The target is the acetolactate synthase 2 regulatory subunit from Gammaproteobacteria.

Target sequence: MQQYQLVITANRRPETLERLLRVVRHRGFEVISLHSETQEKTLHLQLKVQSEREVELLINQLVKLPDVLDLH

Starting nanobody, numbered sequentially along the chain: QVQLQESGGGLVQAGGSLRLSCAASGNTDNIGMMGWYRQAPGKEREFVASISSSLNTYYADSVKGRFTISRDNAKNTVYLQMNSLKPEDTAVYYCAVKVSPDSYDDEEAVYWGQGTQVTVSS

Computed backbone of the complex, before any changes:
């Protein structure tokens, strides 16, 4: 069981945060903490997740989302 | 509006190398993630690699260690260096570019190239 910190920049759409969190849940990761801020055109998300799975599985799914512009 | 032009595909023997390029033109001021997807006949399009404007890179497991993605932000061009190619890498490779539109209702977030064929013979 390991914890991972992800920082995501995404397009600011009404459904963006829910869509990101749905992917996290669907891939078997538990959200431990979440901080989000909106800017003019973007959503900035700091997300700490926990799972027995490798985080690369989650990252590869998140970067496929059309609105995800950066992830680290 | 963003237009994408891929190049660099072709026929290569297994174990060989190819380098793909994709140049973006048009309204390129808001380009974020650039990347590559591929589609083999009878299969769904699959993720290969992507790179953010901050140069963070992401790879599908099937290509890690063999493929390297890079970009030149001044030229709005993304590259995919493909080494140790295998017959299962045979596909049409598509460039994809994510943009941050002026309004969330106005423009598509993702633009696609027309694709370039990569064929790896055994």
């Amino acid at each position: 069981m390991q914890q991972y910190q992800l920082v995501i920049t995404a397009n600011r759409r009404p459904e963006t945060l829910e869509r990101l969190l749905r992917v996290v849940r669907h891939r078997g990761f538990e959200v431990i903490s979440l901080h989000s801020e909106t800017q003019e055109k973007t959503l900035h998300l700091q997300l700490k997740v926990q799972s027995e799975r490798e985080v690369e599985l989650l990252i590869n799914q998140l970067v496929k989302l059309p609105d995800v512009l950066d992830l680290h | 509006q963003v237009q994408l032009q891929e190049s660099g595909g072709g026929l290569v023997q297994a174990g060989g190398s190819l380098r793909l390029s994709c140049a973006a033109s048009g309204n390129t001021d808001n380009i974020g993630m650039m990347g590559w997807y591929r589609q083999a006949p009878g299969k769904e399009r699959e993720f290969v690699a992507s790179i953010s404007s901050s140069l963070n890179t992401y790879y599908a497991d099937s290509v890690k260690g063999r493929f390297t993605i890079s970009r030149d932000n001044a030229k709005n061009t993304v590259y995919l260096q493909m080494n140790s190619l295998k017959p299962e890498d045979t596909a049409v490779y598509y460039c994809a570019v994510k943009v941050s539109p002026d309004s969330y209702d106005d423009e598509e977030a993702v633009y696609w190239g027309q694709g370039t064929q990569v064929t790896v013979s055994s």

Every structure and binding effect here is computed, not observed in an experiment.

We begin with Ser50→Arg and Ala109→Glu, and predicted binding is much weaker than for the starting nanobody, our baseline. Ser50, in CDR2, only grazes target Val63, while Ala109, in CDR3, lies near target Pro66 and Asp67. Long, charged side chains may fit poorly there, but the variant has no reliable pose to show it.

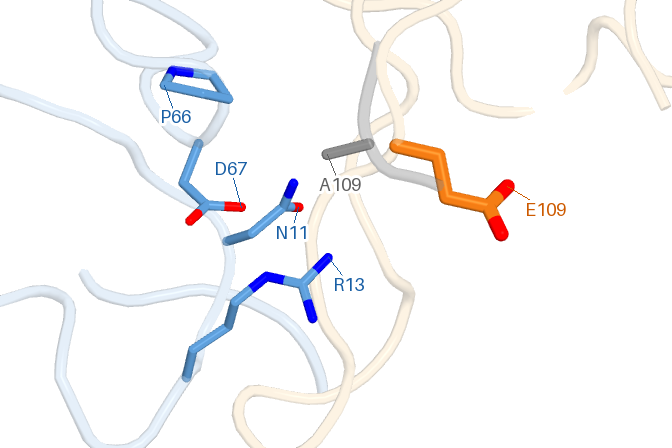
Ala109→Glu, overlaid on the baseline pose near target Asn11, Arg13, Pro66 and Asp67, with the old side chain gray, the new one orange and target residues blue. The close-ups each come from a single predicted structure, whose polar contacts are dashed; a bond that most other predictions lack is treated as absent in the text.

With Ser100→Leu and Glu107→Gln, both in CDR3, predicted affinity decreases. Ser100 hydrogen-bonds to target Asn11, which leucine's side chain cannot do, and Glu107 lightly touches target Arg13. The new pose is uncertain, so neither replacement can be singled out.

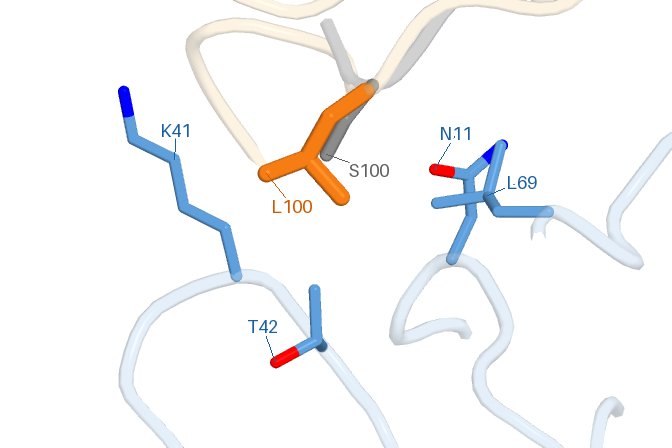
Ser100→Leu beside target Asn11, Lys41 and Leu69.

The next design combines Lys98→Asn, Ser100→Ala and Tyr104→Asp, and predicted affinity decreases sharply. In the baseline, Lys98 hydrogen-bonds to the backbone of target Val63, Leu65 and Val68, and Tyr104 rests against the target's Arg12 to Pro14 loop. Together with Ser100's bond, several CDR3 contacts are disturbed at once, and no dependable pose emerges.

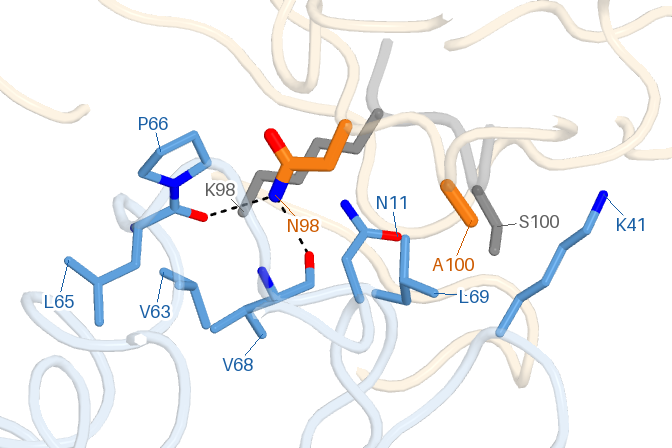
Lys98→Asn and Ser100→Ala with target Asn11, Val63, Leu65, Pro66 and Val68.

Met33→Arg, Asp102→Glu and Ala109→Gly together give far weaker predicted binding. Met33, in CDR1, lies against target Leu69, Asp102 forms a salt bridge with target Lys41, and Ala109 contributes little contact. Placing arginine's charge against a leucine could be costly, though the new arrangement is unresolved.

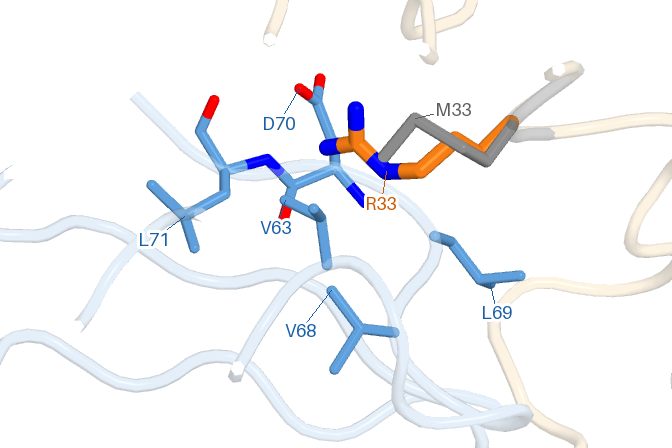
Met33→Arg, overlaid on the baseline pose near target Val68, Leu69 and Asp70.

Asn56→Ile, in CDR2, leaves predicted affinity essentially unchanged. The asparagine's hydrogen bond to target Asp70 gives way to isoleucine packing against target His72, and the pose shifts. Binder Ser52 and Ser54 lose their bonds to Asp70, but Ser53 takes over and Ser54 bonds to His72. The exchanges seem to balance, and we keep the baseline.

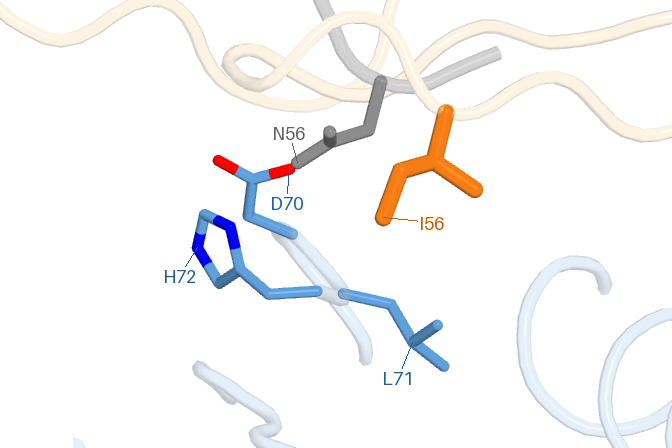
Asn56→Ile beside target Asp70, Leu71 and His72.

For Ser50→Asp, Ser52→Asn and Pro101→Tyr, predicted binding is much weaker. Ser52 both packs against and hydrogen-bonds to target Asp70, whereas Ser50 and Pro101 only skim the target. A new charge near target Val63 or a disturbed Asp70 contact might be responsible, but we have no trustworthy pose to check.

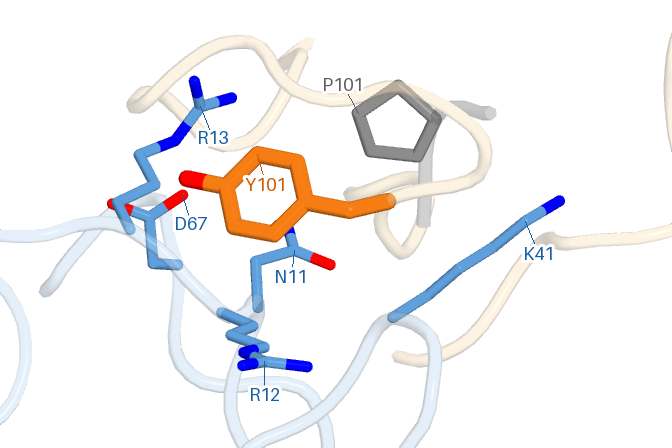
Pro101→Tyr, overlaid on the baseline pose near target Asn11, Arg13 and Lys41.

Pairing Ser50→Asp with Tyr58→Glu brings a large decrease in predicted affinity. Tyr58, in CDR2, covers target Ile59, Val63 and Leu71 and hydrogen-bonds to the Leu71 backbone. The variant cannot be placed with confidence, but two carboxylates are plausibly a poor match for this hydrophobic patch.

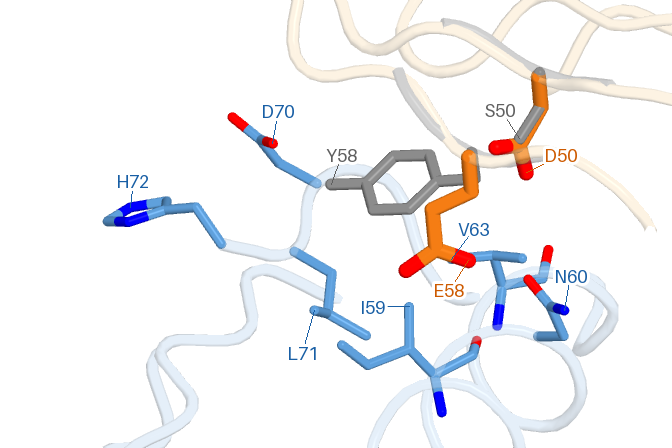
Tyr58→Glu and Ser50→Asp, overlaid on the baseline pose near target Ile59, Val63 and Leu71.

Now take Pro101→Asp, Tyr104→Glu and Ala109→Glu: predicted binding is far weaker. All three positions lie near target Arg13, so acids might seem attractive. However, the design gives up Tyr104's ring and crowds more negative charge into an already acidic CDR3. That may be the problem, although the pose is undetermined.

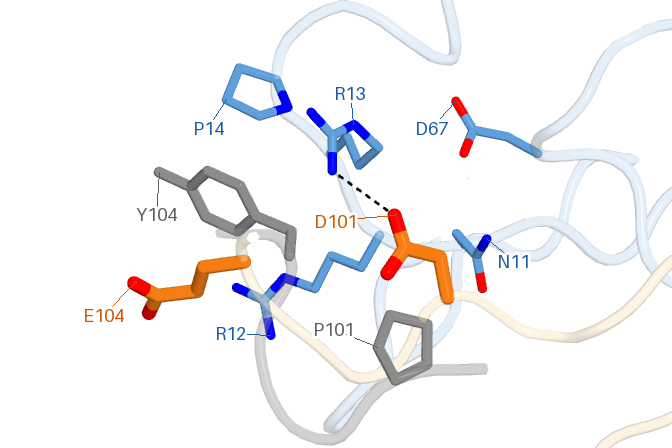
Tyr104→Glu and Pro101→Asp with target Asn11, Arg12, Arg13 and Pro14.

With Pro101→Leu alone, predicted affinity increases greatly. Proline makes only glancing contact, whereas leucine packs against target Asn11 and hydrogen-bonds to it through its backbone. Leucine has the backbone NH that proline lacks, but so do the tyrosine and aspartate tried in combinations, so side-chain fit may matter too. Binder Ser100 loses its bond to Asn11, while Tyr58 gains one to target Asp70 and Asp102 packs against target Lys41. This becomes the baseline.

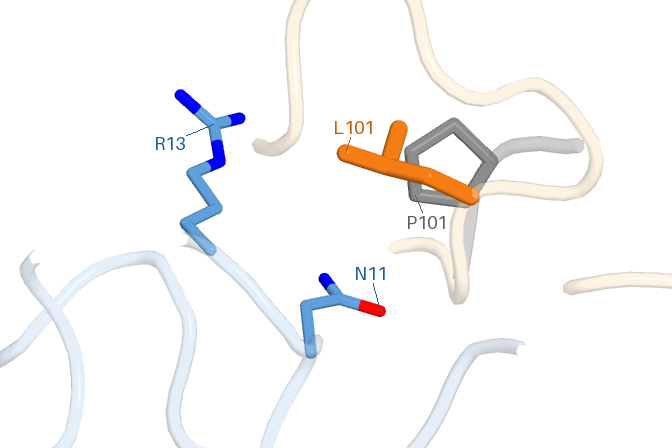
Pro101→Leu beside target Asn11 and Arg13.

On that background, Asn56→Met, Tyr58→Leu and Ala109→Gln make predicted binding much weaker. Met56 reaches target Ile59, Leu71 and His72, and Gln109 bonds to target Asn11. But Leu58 keeps only the contact with target Val63, and the bonds from positions 56 and 58 to target Asp70 disappear. The pose shifts, costing binder Phe47 its packing and Ser52 its Asp70 bond. The new contacts apparently cannot compensate.

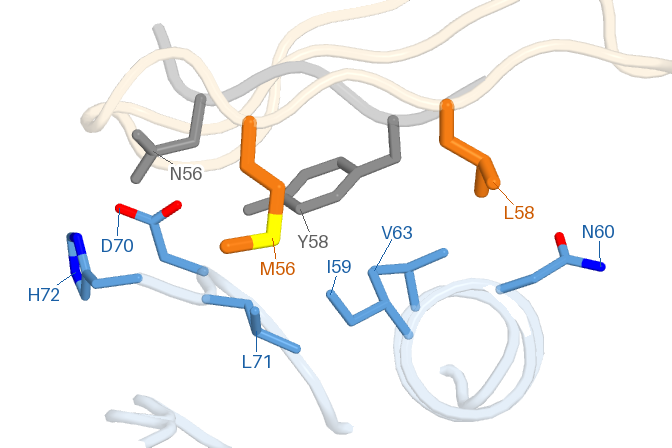
Tyr58→Leu and Asn56→Met with target Ile59, Val63, Asp70, Leu71 and His72.

Next come Ser52→Tyr and Tyr59→His, and predicted affinity decreases steeply. Binder Tyr59 bonds to target Asn60 through its backbone, which histidine could in principle preserve. Ser52 sits close against target Asp70, where a ring may be too bulky. Without a credible pose, this remains conjecture.

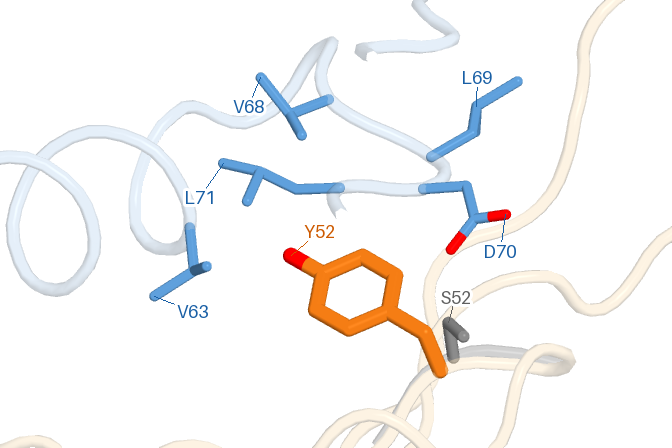
Ser52→Tyr beside target Leu69, Asp70 and Leu71.

Tyr59→Ser with Lys98→Leu yields far weaker predicted binding. Leucine's side chain cannot replace Lys98's hydrogen bonds to the target backbone, and serine removes the ring at binder position 59. Either could matter, and the variant's placement is unclear.

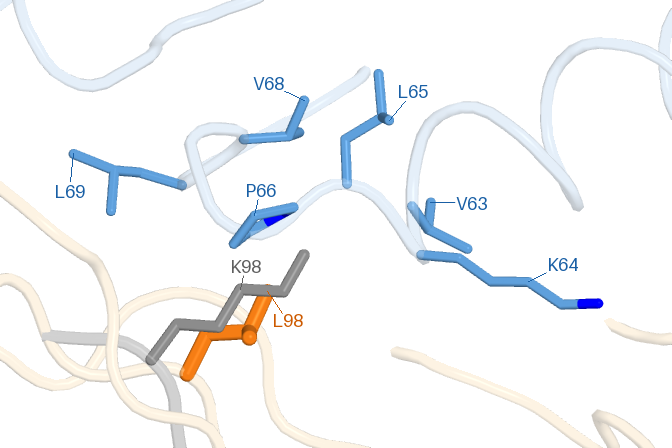
Lys98→Leu beside target Val63, Leu65, Pro66 and Val68.

When we make Met33→Ile by itself, predicted affinity decreases. Methionine packs against target Leu69, and isoleucine touches both Leu69 and Val68, so the contacts do not explain the loss. We keep methionine in the baseline.

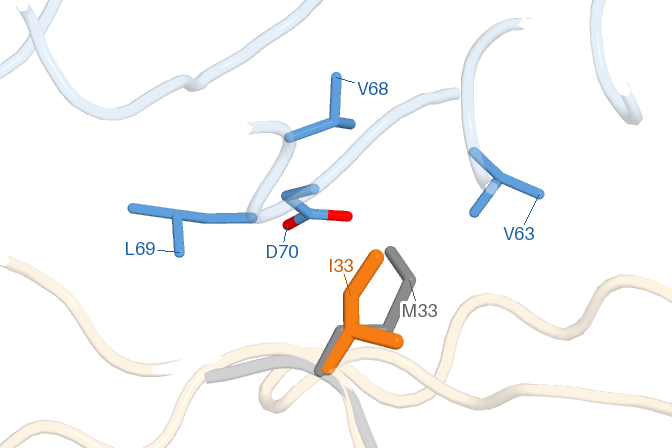
Met33→Ile beside target Val68 and Leu69.

In the design with Ser54→Phe and Tyr58→Ala, predicted binding is much weaker. Both original side chains hydrogen-bond to target Asp70, and neither replacement can. Alanine is also too small to cover the patch around target Val63. These are likely causes, though no convincing pose is found.

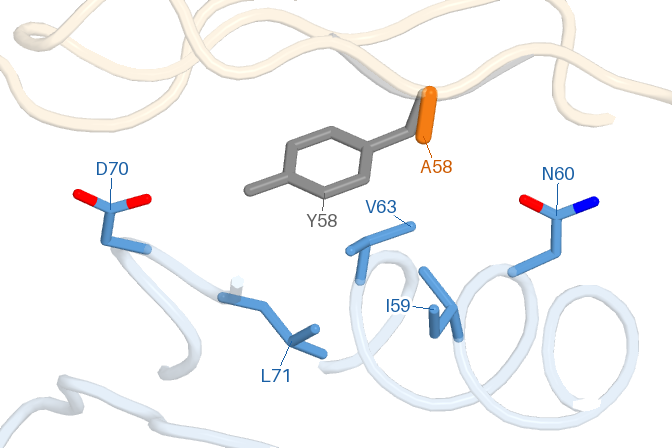
Tyr58→Ala, overlaid on the baseline pose near target Ile59, Val63, Asp70 and Leu71.

After Glu107→Trp and Val110→Leu, predicted affinity stays about level. In this baseline, position 107 bonds to target Arg13 through its backbone, and tryptophan retains that bond. Leu110 meets target Pro66 just as valine does, while binder Asp102 loses its packing against target Lys41. The added bulk brings no new partners, and the baseline stands.

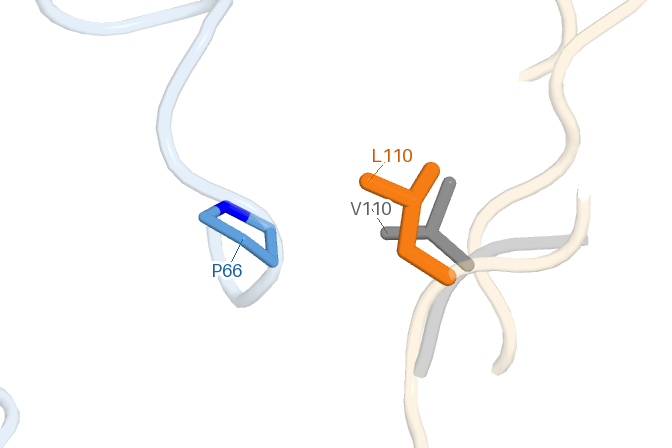
Val110→Leu beside target Pro66.

With Ser100→Ala and Tyr104→Pro, predicted binding is stronger. In the Leu101 baseline, Ser100 no longer bonds to target Asn11 and Tyr104 has no persistent contact, so there is little to lose. Both new residues merely brush the target, and binder Asp102 loses its packing against target Lys41. The contacts do not account for the gain, though proline may steady the loop. We carry both replacements forward.

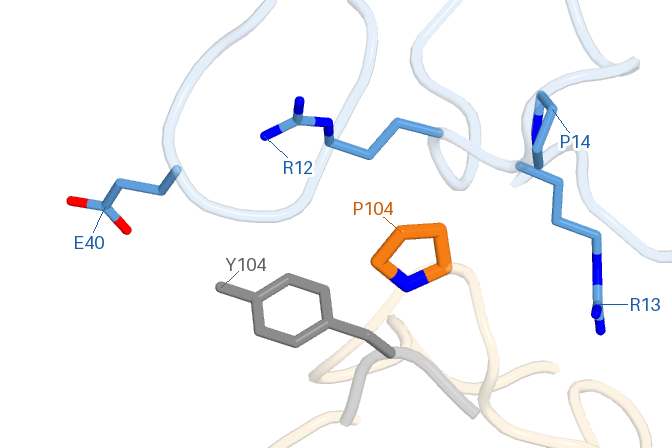
Tyr104→Pro beside target Arg12, Arg13 and Pro14.

Adding Met33→Ile, Lys98→Asn and Asp102→Leu, we find that predicted affinity increases. Ile33 packs against target Val68 and Leu69, and binder Ala100 now packs against Leu69 too. Asn98 bonds to the backbone of target Pro66 and Val68, replacing lysine's bonds to Val63, Leu65 and Val68. Leu102 gives up the salt bridge to target Lys41. No single replacement can take the credit. Ile33 and Asn98 each appeared in designs with weaker predicted binding, so their value seems to depend on context. All three are kept.

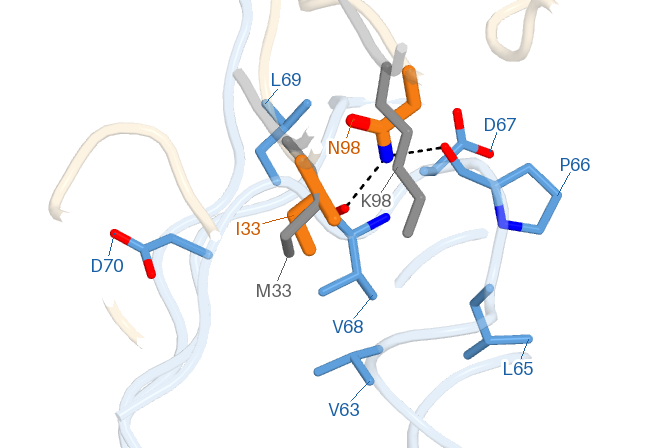
Lys98→Asn and Met33→Ile with target Val63, Leu65, Pro66, Val68 and Leu69.

This is the best design overall, carrying Met33→Ile, Lys98→Asn, Ser100→Ala, Pro101→Leu, Asp102→Leu and Tyr104→Pro. Its modelled interface is confident, and its predicted binding is much stronger than at the start.

Final sequence: QVQLQESGGGLVQAGGSLRLSCAASGNTDNIGIMGWYRQAPGKEREFVASISSSLNTYYADSVKGRFTISRDNAKNTVYLQMNSLKPEDTAVYYCAVNVALLSPDDEEAVYWGQGTQVTVSS

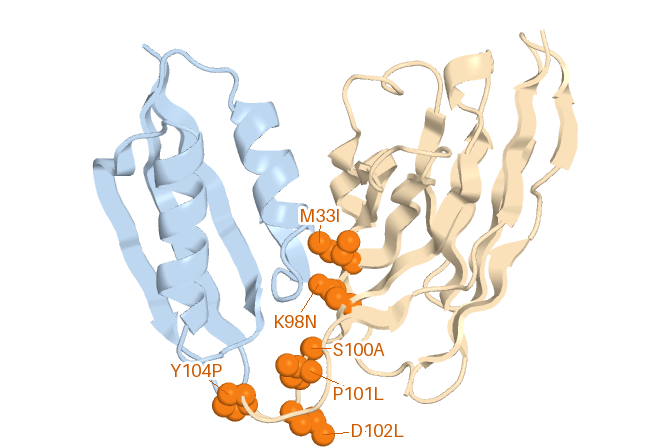
The final complex, with the target pale blue, the binder pale orange and side chains that differ from the start as orange spheres.

So what does this target want? The predictions favor a tyrosine at binder position 58, covering target Ile59, Val63 and Leu71 while hydrogen-bonding to Asp70. They favor small polar residues around Asp70, supplied by binder Ser52, Ser54 and Asn56, although position 56 tolerates isoleucine. Beside this region, framework Tyr37 and Phe47 pack against target Lys64, and the binder's own Lys64 pairs with target Glu56.

In CDR3, the clearest predicted gain is leucine at 101, against target Asn11. The models also favor a hydrogen-bond donor at 98 for the target backbone around Val68, nonpolar residues at 100 and CDR1 position 33 against target Leu69, and valine or leucine at 110 against target Pro66. The salt bridge to target Lys41 appears dispensable.

The predictions disfavor replacing Tyr58, putting rings at binder positions 52 or 54, adding charge at 50 or to the hydrophobic contacts, and loading CDR3 with more acids. Those warnings come from combined replacements, so they are firmer for the combinations than for any one residue.